# Reading a nanobody interface, mutation by mutation

The target is a polymerase nucleotidyl transferase domain-containing protein from an Anaerolineales bacterium. Its binding site combines a helical surface with a neighboring beta strand, and the binder is a nanobody.

Target sequence: MIRQELPKHLEQREHNAIFDCSQRLKVKLANSLVNLQLFGSKARGDFNEDSDIDLLVIIAGLKPPIRWLIYEVAADCSLQYDVLINTHVLDKQRWDEIERHQDTLWREIERDGVPLLDLTPITAQ

Starting nanobody: QVQLQESGGGLVQAGGSLRLSCAASGRTFSSLSAGWFRQAPGKEREFVAAINPSGSSTNYADSVKGRFTISRDNAKNTVYLQMNSLKPEDTAVYYCAAFKLDEYTFTVAYWGQGTQVTVSS

Predicted structure:
């Protein structure tokens, strides 16, 4: 069985933030959460000191309350772990349009995306 | 770099009003969205209201629509939350936040320290 691991170049607090944020979103959003991926410089390893953690969040039936729920989780994790989480929240229909046109965001996810829904926990405690 | 300081919290009777202020230091505050989050005892932090950099677009949680008004004065680097028709369930610590918000992206850049609002029956 092949397990999904976060990139090894991440700091421990970044690992913890991504894992915790992912788990909280999975619990709160359940069936609405279609896709969750790490991308950008933290996925690639070409980040600098000021780089954000970029998360793609794709939701079936996205509405304002769900959008702000995602922002709440991301903001709380950013505070708790002292990291910067930048969420990219899209409705599935909007994502399908982006994919069909192969827009820049789709190409970046295709190239660099790290799936988070099957993430193996790093629980050495 | 931006630092945020909330003020205007306190004890108020139900049906009353309070105005919260969030004063920012730093030249980049006017280029950021700003908003208010709140945390009641034993609950997670929840969104209350947001305003874009120019002040032309606002968003509110359903629980506060029609009662709360967010505004900003960029000349003073200040964001306000006018809270009317207060209810006991509005009791919480209110946090100011500055954040980047685009069509589908959101990042909190700075948090304030919080100000207590207590609404008695």
């Amino acid at each position: 069985m092949i397990r999904q691991e976060l990139p090894k170049h991440l700091e421990q607090r970044e690992h913890n933030a991504i894992f915790d944020c992912s788990q909280r979103l999975k619990v709160k959003l359940a069936n609405s959460l279609v896709n969750l991926q790490l991308f950008g410089s933290k996925a690639r390893g070409d980040f600098n000191e000021d780089s954000d953690i970029d998360l793609l969040v794709i939701i079936a039936g996205l509405k304002p309350p769900i959008r702000w729920l995602i922002y709440e989780v991301a903001a709380d994790c950013s505070l708790q772990y002292d990291v910067l989480i930048n969420t990219h929240v899209l409705d599935k229909q909007r994502w399908d349009e982006i994919e069909r046109h192969q827009d820049t965001l789709w190409r970046e996810i295709e190239r660099d995306g790290v799936p988070l829904l099957d993430l193996t926990p790093i629980t050495a405690q | 770099q931006v630092q945020l300081q909330e003020s205007g919290g306190g004890l108020v009777q139900a049906g009353g009003s309070l105005r919260l202020s969030c004063a920012a230091s730093g030249r980049t505050f006017s280029s950021l969205s700003a908003g208010w989050f709140r945390q009641a005892p034993g609950k997670e932090r929840e969104f209350v209201a947001a305003i874009n950099p120019s002040g032309s677009s606002t968003n509110y949680a359903d629980s506060v629509k029609g009662r709360f008004t967010i505004s900003r004065d960029n000349a003073k680097n200040t964001v306000y939350l006018q809270m009317n028709s207060l209810k006991p369930e509005d009791t919480a610590v209110y946090y100011c936040a500055a954040f980047k918000l685009d069509e589908y992206t959101f990042t909190v850049a700075y948090w304030g320290q919080g100000t207590q609002v207590t609404v008695s029956s």

All structures and binding outcomes here are a computer model's predictions, not measurements. Residues are numbered sequentially along each chain, without an antibody numbering scheme.

In the starting design, nanobody residues 104 to 107, in the CDR3 loop, run along the target strand from Asn86 to Leu90. The nanobody's Phe47, Ala50, Phe99 and Leu101 gather around Trp68 on a target helix, while its Phe106, Val108 and Trp111 cover target Ala75. Each mutant is built on, and compared with, the best design so far, called the reference.

## CDR3 and the target strand

What happens when L101M, Y104F, T105V and F106Q are combined in CDR3? Leu101 lies against target Trp68 and Tyr71, Tyr104 against Leu90, Thr105 against His88, and Phe106 against Tyr71 and Ala75. The mutant scores far below the reference, and the model cannot place it reliably on the target. Trading a phenyl ring for polar glutamine is a plausible cause, but the mutations cannot be judged separately.

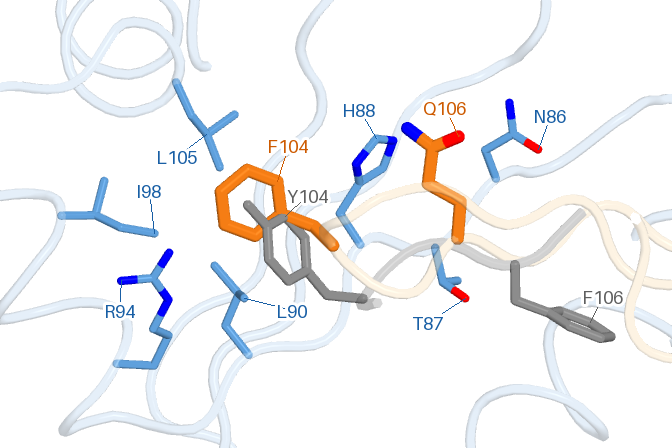
F106Q and Y104F near target Thr87, His88 and Leu90, with old side chains in gray, new ones in orange and target residues in blue. Only one of the repeated predictions is pictured each time, with dashes for its possible hydrogen bonds; the text follows the consensus of the predictions, so the two can differ.

How about E103W, T105A, F106Y and T107I? Alongside the same Thr105 and Phe106, this replaces Glu103, which grazes target Arg67, and Thr107, which hydrogen-bonds to target Asn86. The result is a large predicted loss, with no dependable bound structure. Isoleucine lacks threonine's hydrogen-bonding hydroxyl, and tyrosine brings one into a largely nonpolar spot, so either could contribute.

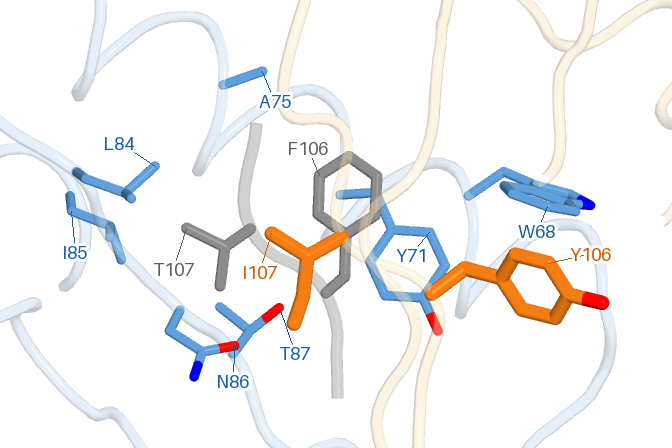
F106Y and T107I beside target Tyr71, Ala75, Asn86 and Thr87.

What does A109L do, at a CDR3 position with no lasting contact with the target? It is computed to be favorable and becomes the reference. Leu109 makes no lasting contact either, so the interface does not explain the gain. The larger side chain might help support the loop.

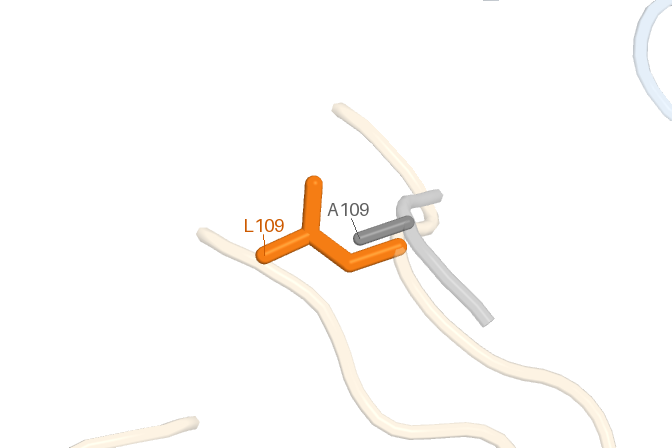
A109L, with no target residue near enough to be drawn.

How does T105S fare, given that Thr105 rests on target His88? It is predicted to be neutral, and the reference keeps threonine. Serine still rests on His88, while a backbone hydrogen bond from nanobody Phe106 shifts from target Thr87 to Asn86. Threonine's methyl group seems dispensable.

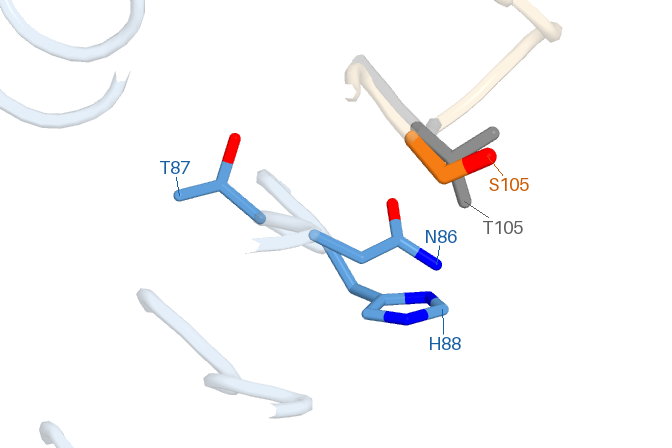
T105S next to target Asn86, Thr87 and His88.

## Around the target's Trp68

What comes of A50L, in CDR2, where the small alanine sits against target Trp68? The mutant ranks worse and is set aside. Leu50 still meets the tryptophan, but nanobody Phe99 and Leu101 both lose their packing on it. The extra bulk probably crowds these neighbors away from the ring they share.

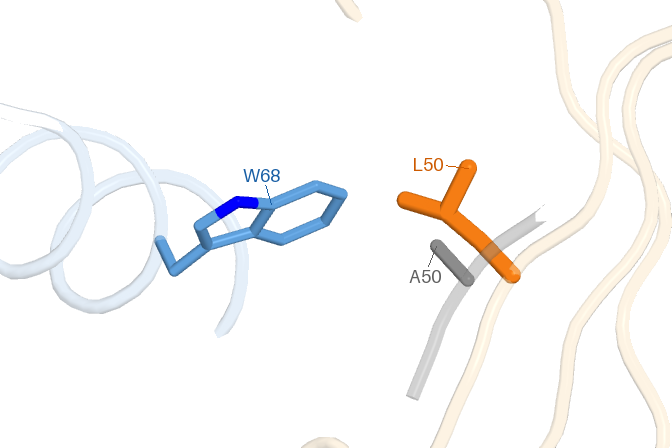
A50L beside target Trp68.

What if S57T, K100N, L101Y and T105S arrive together? Ser57 and Lys100 have no regular partner on the target, whereas Leu101 touches its Trp68 and Tyr71, and Thr105 its His88. The set is computed to be unfavorable. Tyr101 and Ser105 keep those partners, but nanobody Val108 loses target Ala75. The Phe106 hydrogen bond shifts as before, and nanobody Glu44 gains a salt bridge to target Arg24. Since T105S alone is neutral, the bulky tyrosine is a reasonable suspect, though it is not isolated.

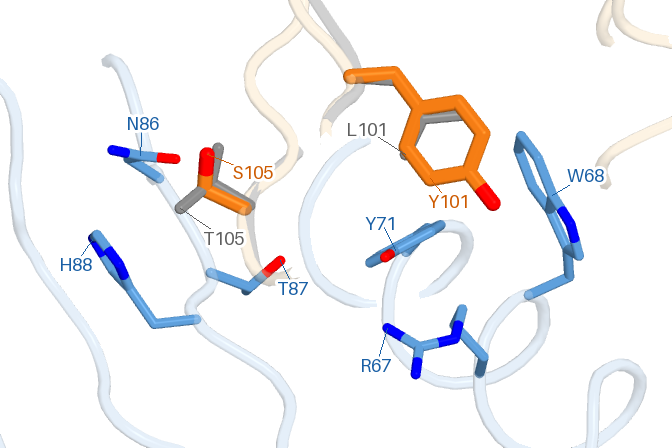
L101Y and T105S with target Trp68, Tyr71 and His88.

And L101N alone, replacing the leucine that lies on target Trp68 and Tyr71? This scores below the reference. Asparagine only brushes the aromatic rings. It is close to leucine in size but polar, which suggests that this patch prefers a hydrocarbon partner.

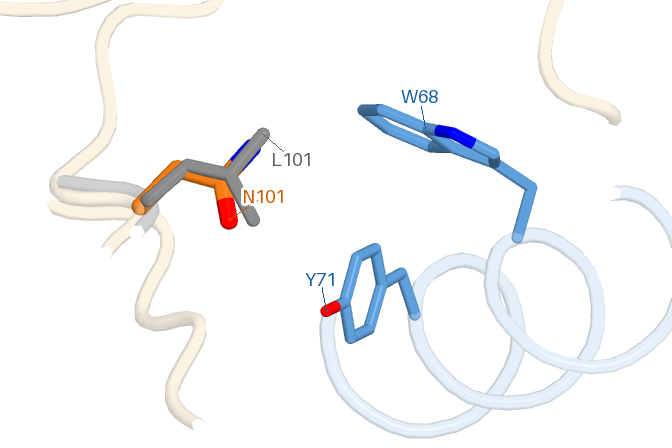
L101N facing target Trp68 and Tyr71.

## Between the target's Arg94 and Trp68

What is the effect of Y104D? In the reference, Tyr104 pairs its backbone with target Val89, leans on Leu90 and Arg94, and hydrogen-bonds to that arginine. The mutant ranks about level and is not kept. Asp104 retains the backbone pairing and the Leu90 contact, and both it and nanobody Glu103 form salt bridges with Arg94. The new charge pairing may offset whatever the ring provided.

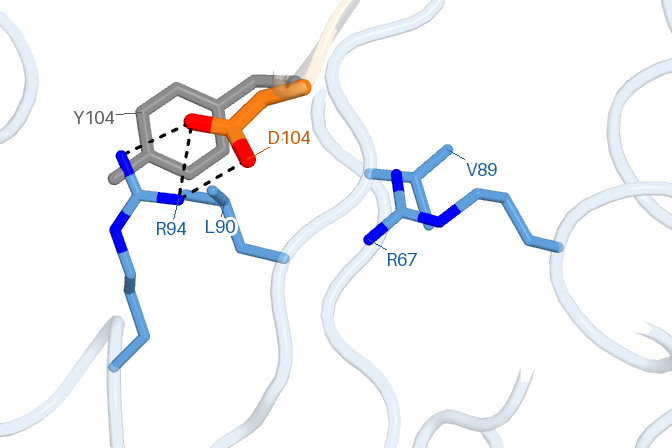
Y104D among target Arg67, Val89, Leu90 and Arg94.

How does the interface respond to F99Y, which adds a hydroxyl to a CDR3 ring lying against target Trp68? The mutation is predicted to be strongly deleterious, and no convincing complex emerges. Phe99 may occupy a snug, nonpolar space that offers the hydroxyl neither room nor a partner.

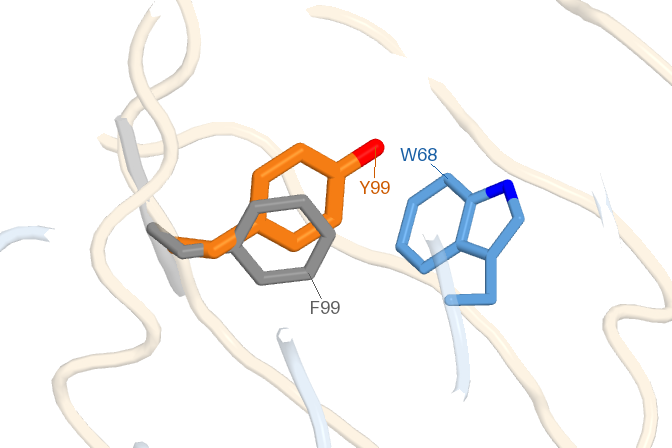
F99Y next to target Trp68.

What follows from E103R, Y104G, F106D and T107K? The Glu103 backbone bonds to target Arg67, while Tyr104, Phe106 and Thr107 bond to target Val89, Thr87 and Asn86, respectively. Here the Phe106 ring meets target Trp68 and Tyr71. The mutant ranks far worse, leaving its placement uncertain. Aspartate puts a charge by an aromatic surface and glycine may loosen the strand pairing, but neither can be singled out.

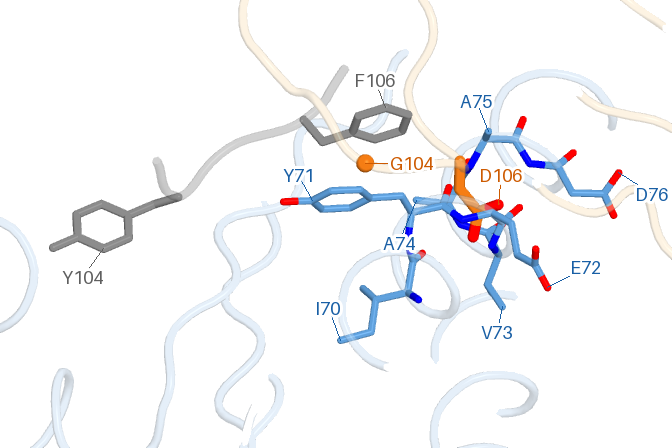
F106D and Y104G, superimposed on the earlier design's pose, with target Tyr71, Glu72 and Ala75.

Where do L101M, T105S, F106I and T107F lead? Leu101 and Phe106 share target Trp68 and Tyr71, while the threonines meet its His88 and Asn86. This is another large predicted loss, without a trustworthy binding geometry. Positions 101 and 106 remain hydrophobic, so the cost may lie in their altered shapes, or in losing the Thr107 hydroxyl.

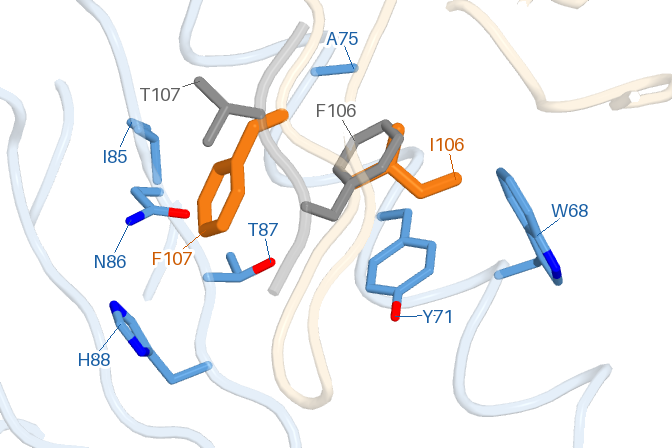
F106I and T107F, overlaid on the earlier design's pose, near target Trp68, Tyr71 and Asn86.

What about Y104I, at the tyrosine that engages target Val89, Leu90 and Arg94? It scores above the reference and is carried forward with A109L. Ile104 keeps the backbone bond to Val89 and the packing on Leu90, but leaves Arg94, which now forms a salt bridge with nanobody Glu103. Nanobody Glu44 also gains one with target Arg24. The Glu103 bridge appears in the neutral Y104D too, so it is unlikely to be the whole explanation. Isoleucine's beta-branched shape, which suits strands, may help.

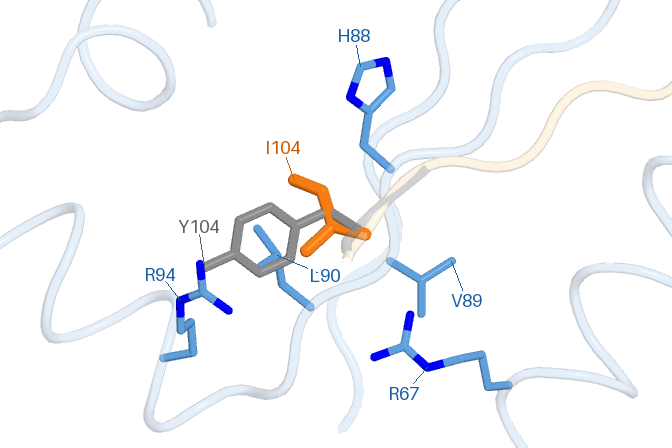
Y104I with target His88, Val89, Leu90 and Arg94.

What happens with F99S, which puts a small polar residue in place of the ring touching target Trp68? It is computed to be highly unfavorable, and the model finds no reliable way to seat the nanobody. Serine probably leaves a gap beside the tryptophan. Together with F99Y, this suggests that both the size and the nonpolar character of phenylalanine matter.

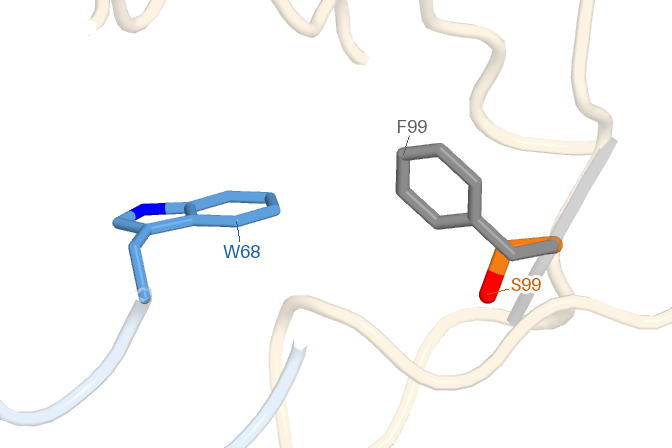
F99S, placed on the earlier design's pose, beside target Trp68.

## The target's His88, Ala75 and their surroundings

How does T105S behave against target His88 now that Ile104 is next door? Again there is essentially no predicted change, and threonine stays. Ser105 hydrogen-bonds to His88 in place of packing on it, while nanobody Phe37 and Phe106 lose contact with target Ala75. These effects may cancel.

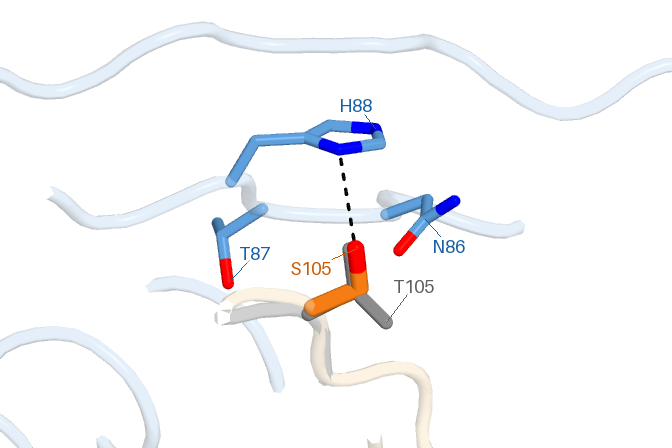
T105S alongside target Asn86, Thr87 and His88.

What does V108I do, adding a carbon to the CDR3 valine that covers target Ala75? It brings a predicted loss and is not adopted. Ile108 still covers Ala75, but nanobody Phe106 no longer does. In this version of the loop, the longer side chain may nudge the ring aside.

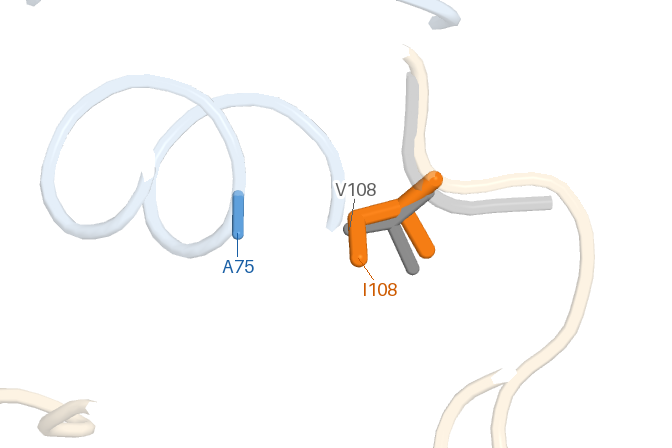
V108I against target Ala75.

And if V108I is joined by S57T in CDR2 and by K100N and D102G in CDR3? Of the original residues, only Val108 consistently touches the target, at Ala75. The combination is predicted to be beneficial and becomes the reference. Ile108 meets Ala75 and this time Phe106 stays there too, although nanobody Phe37 loses that contact. Thr57, Asn100 and Gly102 form no persistent contacts, so the interface alone does not explain the gain. Perhaps glycine lets the loop relax around isoleucine, but the credit belongs to the set.

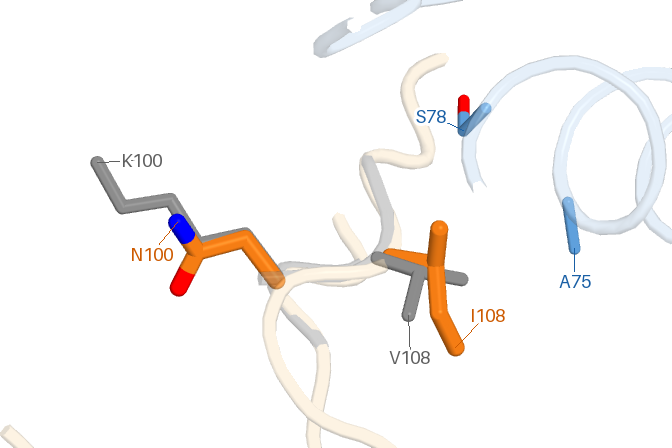
V108I and K100N with target Ala75 and Ser78.

How do N59I, F99H, I104V and F106I fare together? Asn59, in CDR2, and Phe99 both touch target Trp68. Ile104 and Phe106 pair with the target strand, the former resting on Leu90 and the latter on Tyr71 and Ala75. The mutant scores far below the reference, with no well-defined complex. Given the other results at position 99, the polar histidine is a likely contributor, though the remaining mutations may add to the cost.

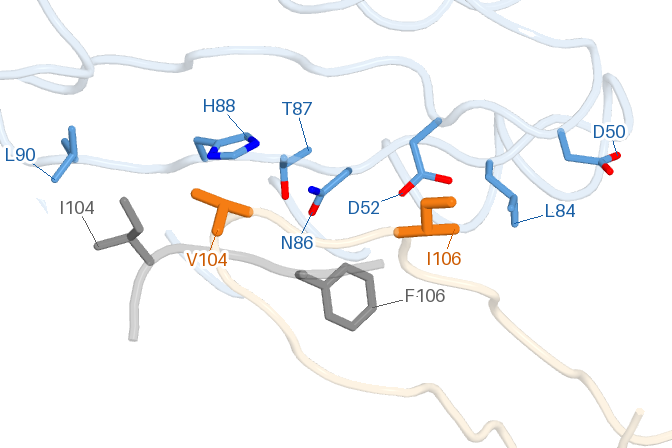
F106I and I104V, mapped onto the earlier design's pose, near target Thr87, His88 and Leu90.

What results from L101F, E103L, T107L and I108M? Leu101 contacts target Trp68 and Tyr71, Glu103 bonds to Arg67 and Arg94, Thr107 bonds to Asn86, and Ile108 covers Ala75. The predicted loss is large, and the bound arrangement is too uncertain to read. Leucine can supply neither the salt bridge of Glu103 nor the side-chain hydrogen bond of Thr107, which may account for part of it.

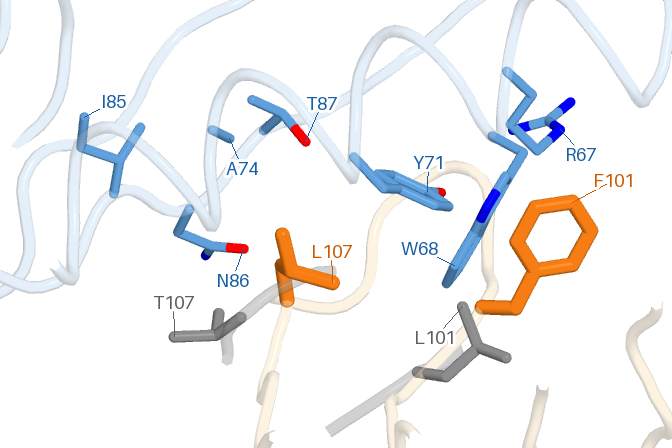
T107L and L101F with target Trp68, Tyr71 and Asn86.

## The whole interface

The best design carries S57T, K100N, D102G, Y104I, V108I and A109L. It ranks far better than the starting nanobody, and its interface is predicted with confidence.

Final nanobody: QVQLQESGGGLVQAGGSLRLSCAASGRTFSSLSAGWFRQAPGKEREFVAAINPSGSTTNYADSVKGRFTISRDNAKNTVYLQMNSLKPEDTAVYYCAAFNLGEITFTILYWGQGTQVTVSS

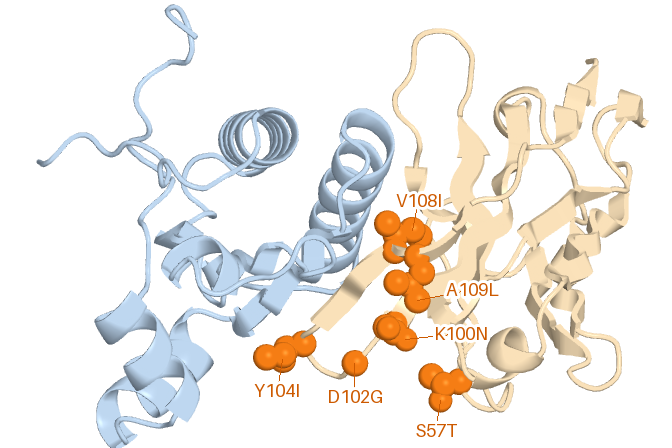
The final complex, with the target in pale blue, the nanobody in pale orange and side chains that differ from the start as orange spheres.

The predictions favor a closely fitted, mostly nonpolar cradle for target Trp68. On the nanobody, that means phenylalanine at 99, a small residue such as alanine at 50 and leucine at 101, supported by Phe47 and Asn59. Extra bulk at 50, asparagine at 101, and tyrosine or serine at 99 are each computed to be unfavorable.

Along the target strand, the favored designs pair the backbones of nanobody residues 104 and 106 with target Val89 and Thr87. Position 104 accepts varied side chains, with isoleucine ranking best, and 105 takes threonine or serine. Phe106, Thr107 and Glu103 look worth keeping: every mutant that replaces one ranks far worse, although none tests them alone.

Elsewhere, the modelled nanobody covers target Ala75 with a branched hydrophobic residue at 108, reaches Ala75 and Leu79 with Trp111, and pairs the acidic Glu44 with target Arg24 and Lys28. Isoleucine at 108 is favored only alongside its companion mutations. Overall, the predictions favor preserving the aromatic core and strand pairing, avoiding wholesale replacement of the contacting CDR3 residues, and seeking gains at 104 and at positions just off the interface, such as 109.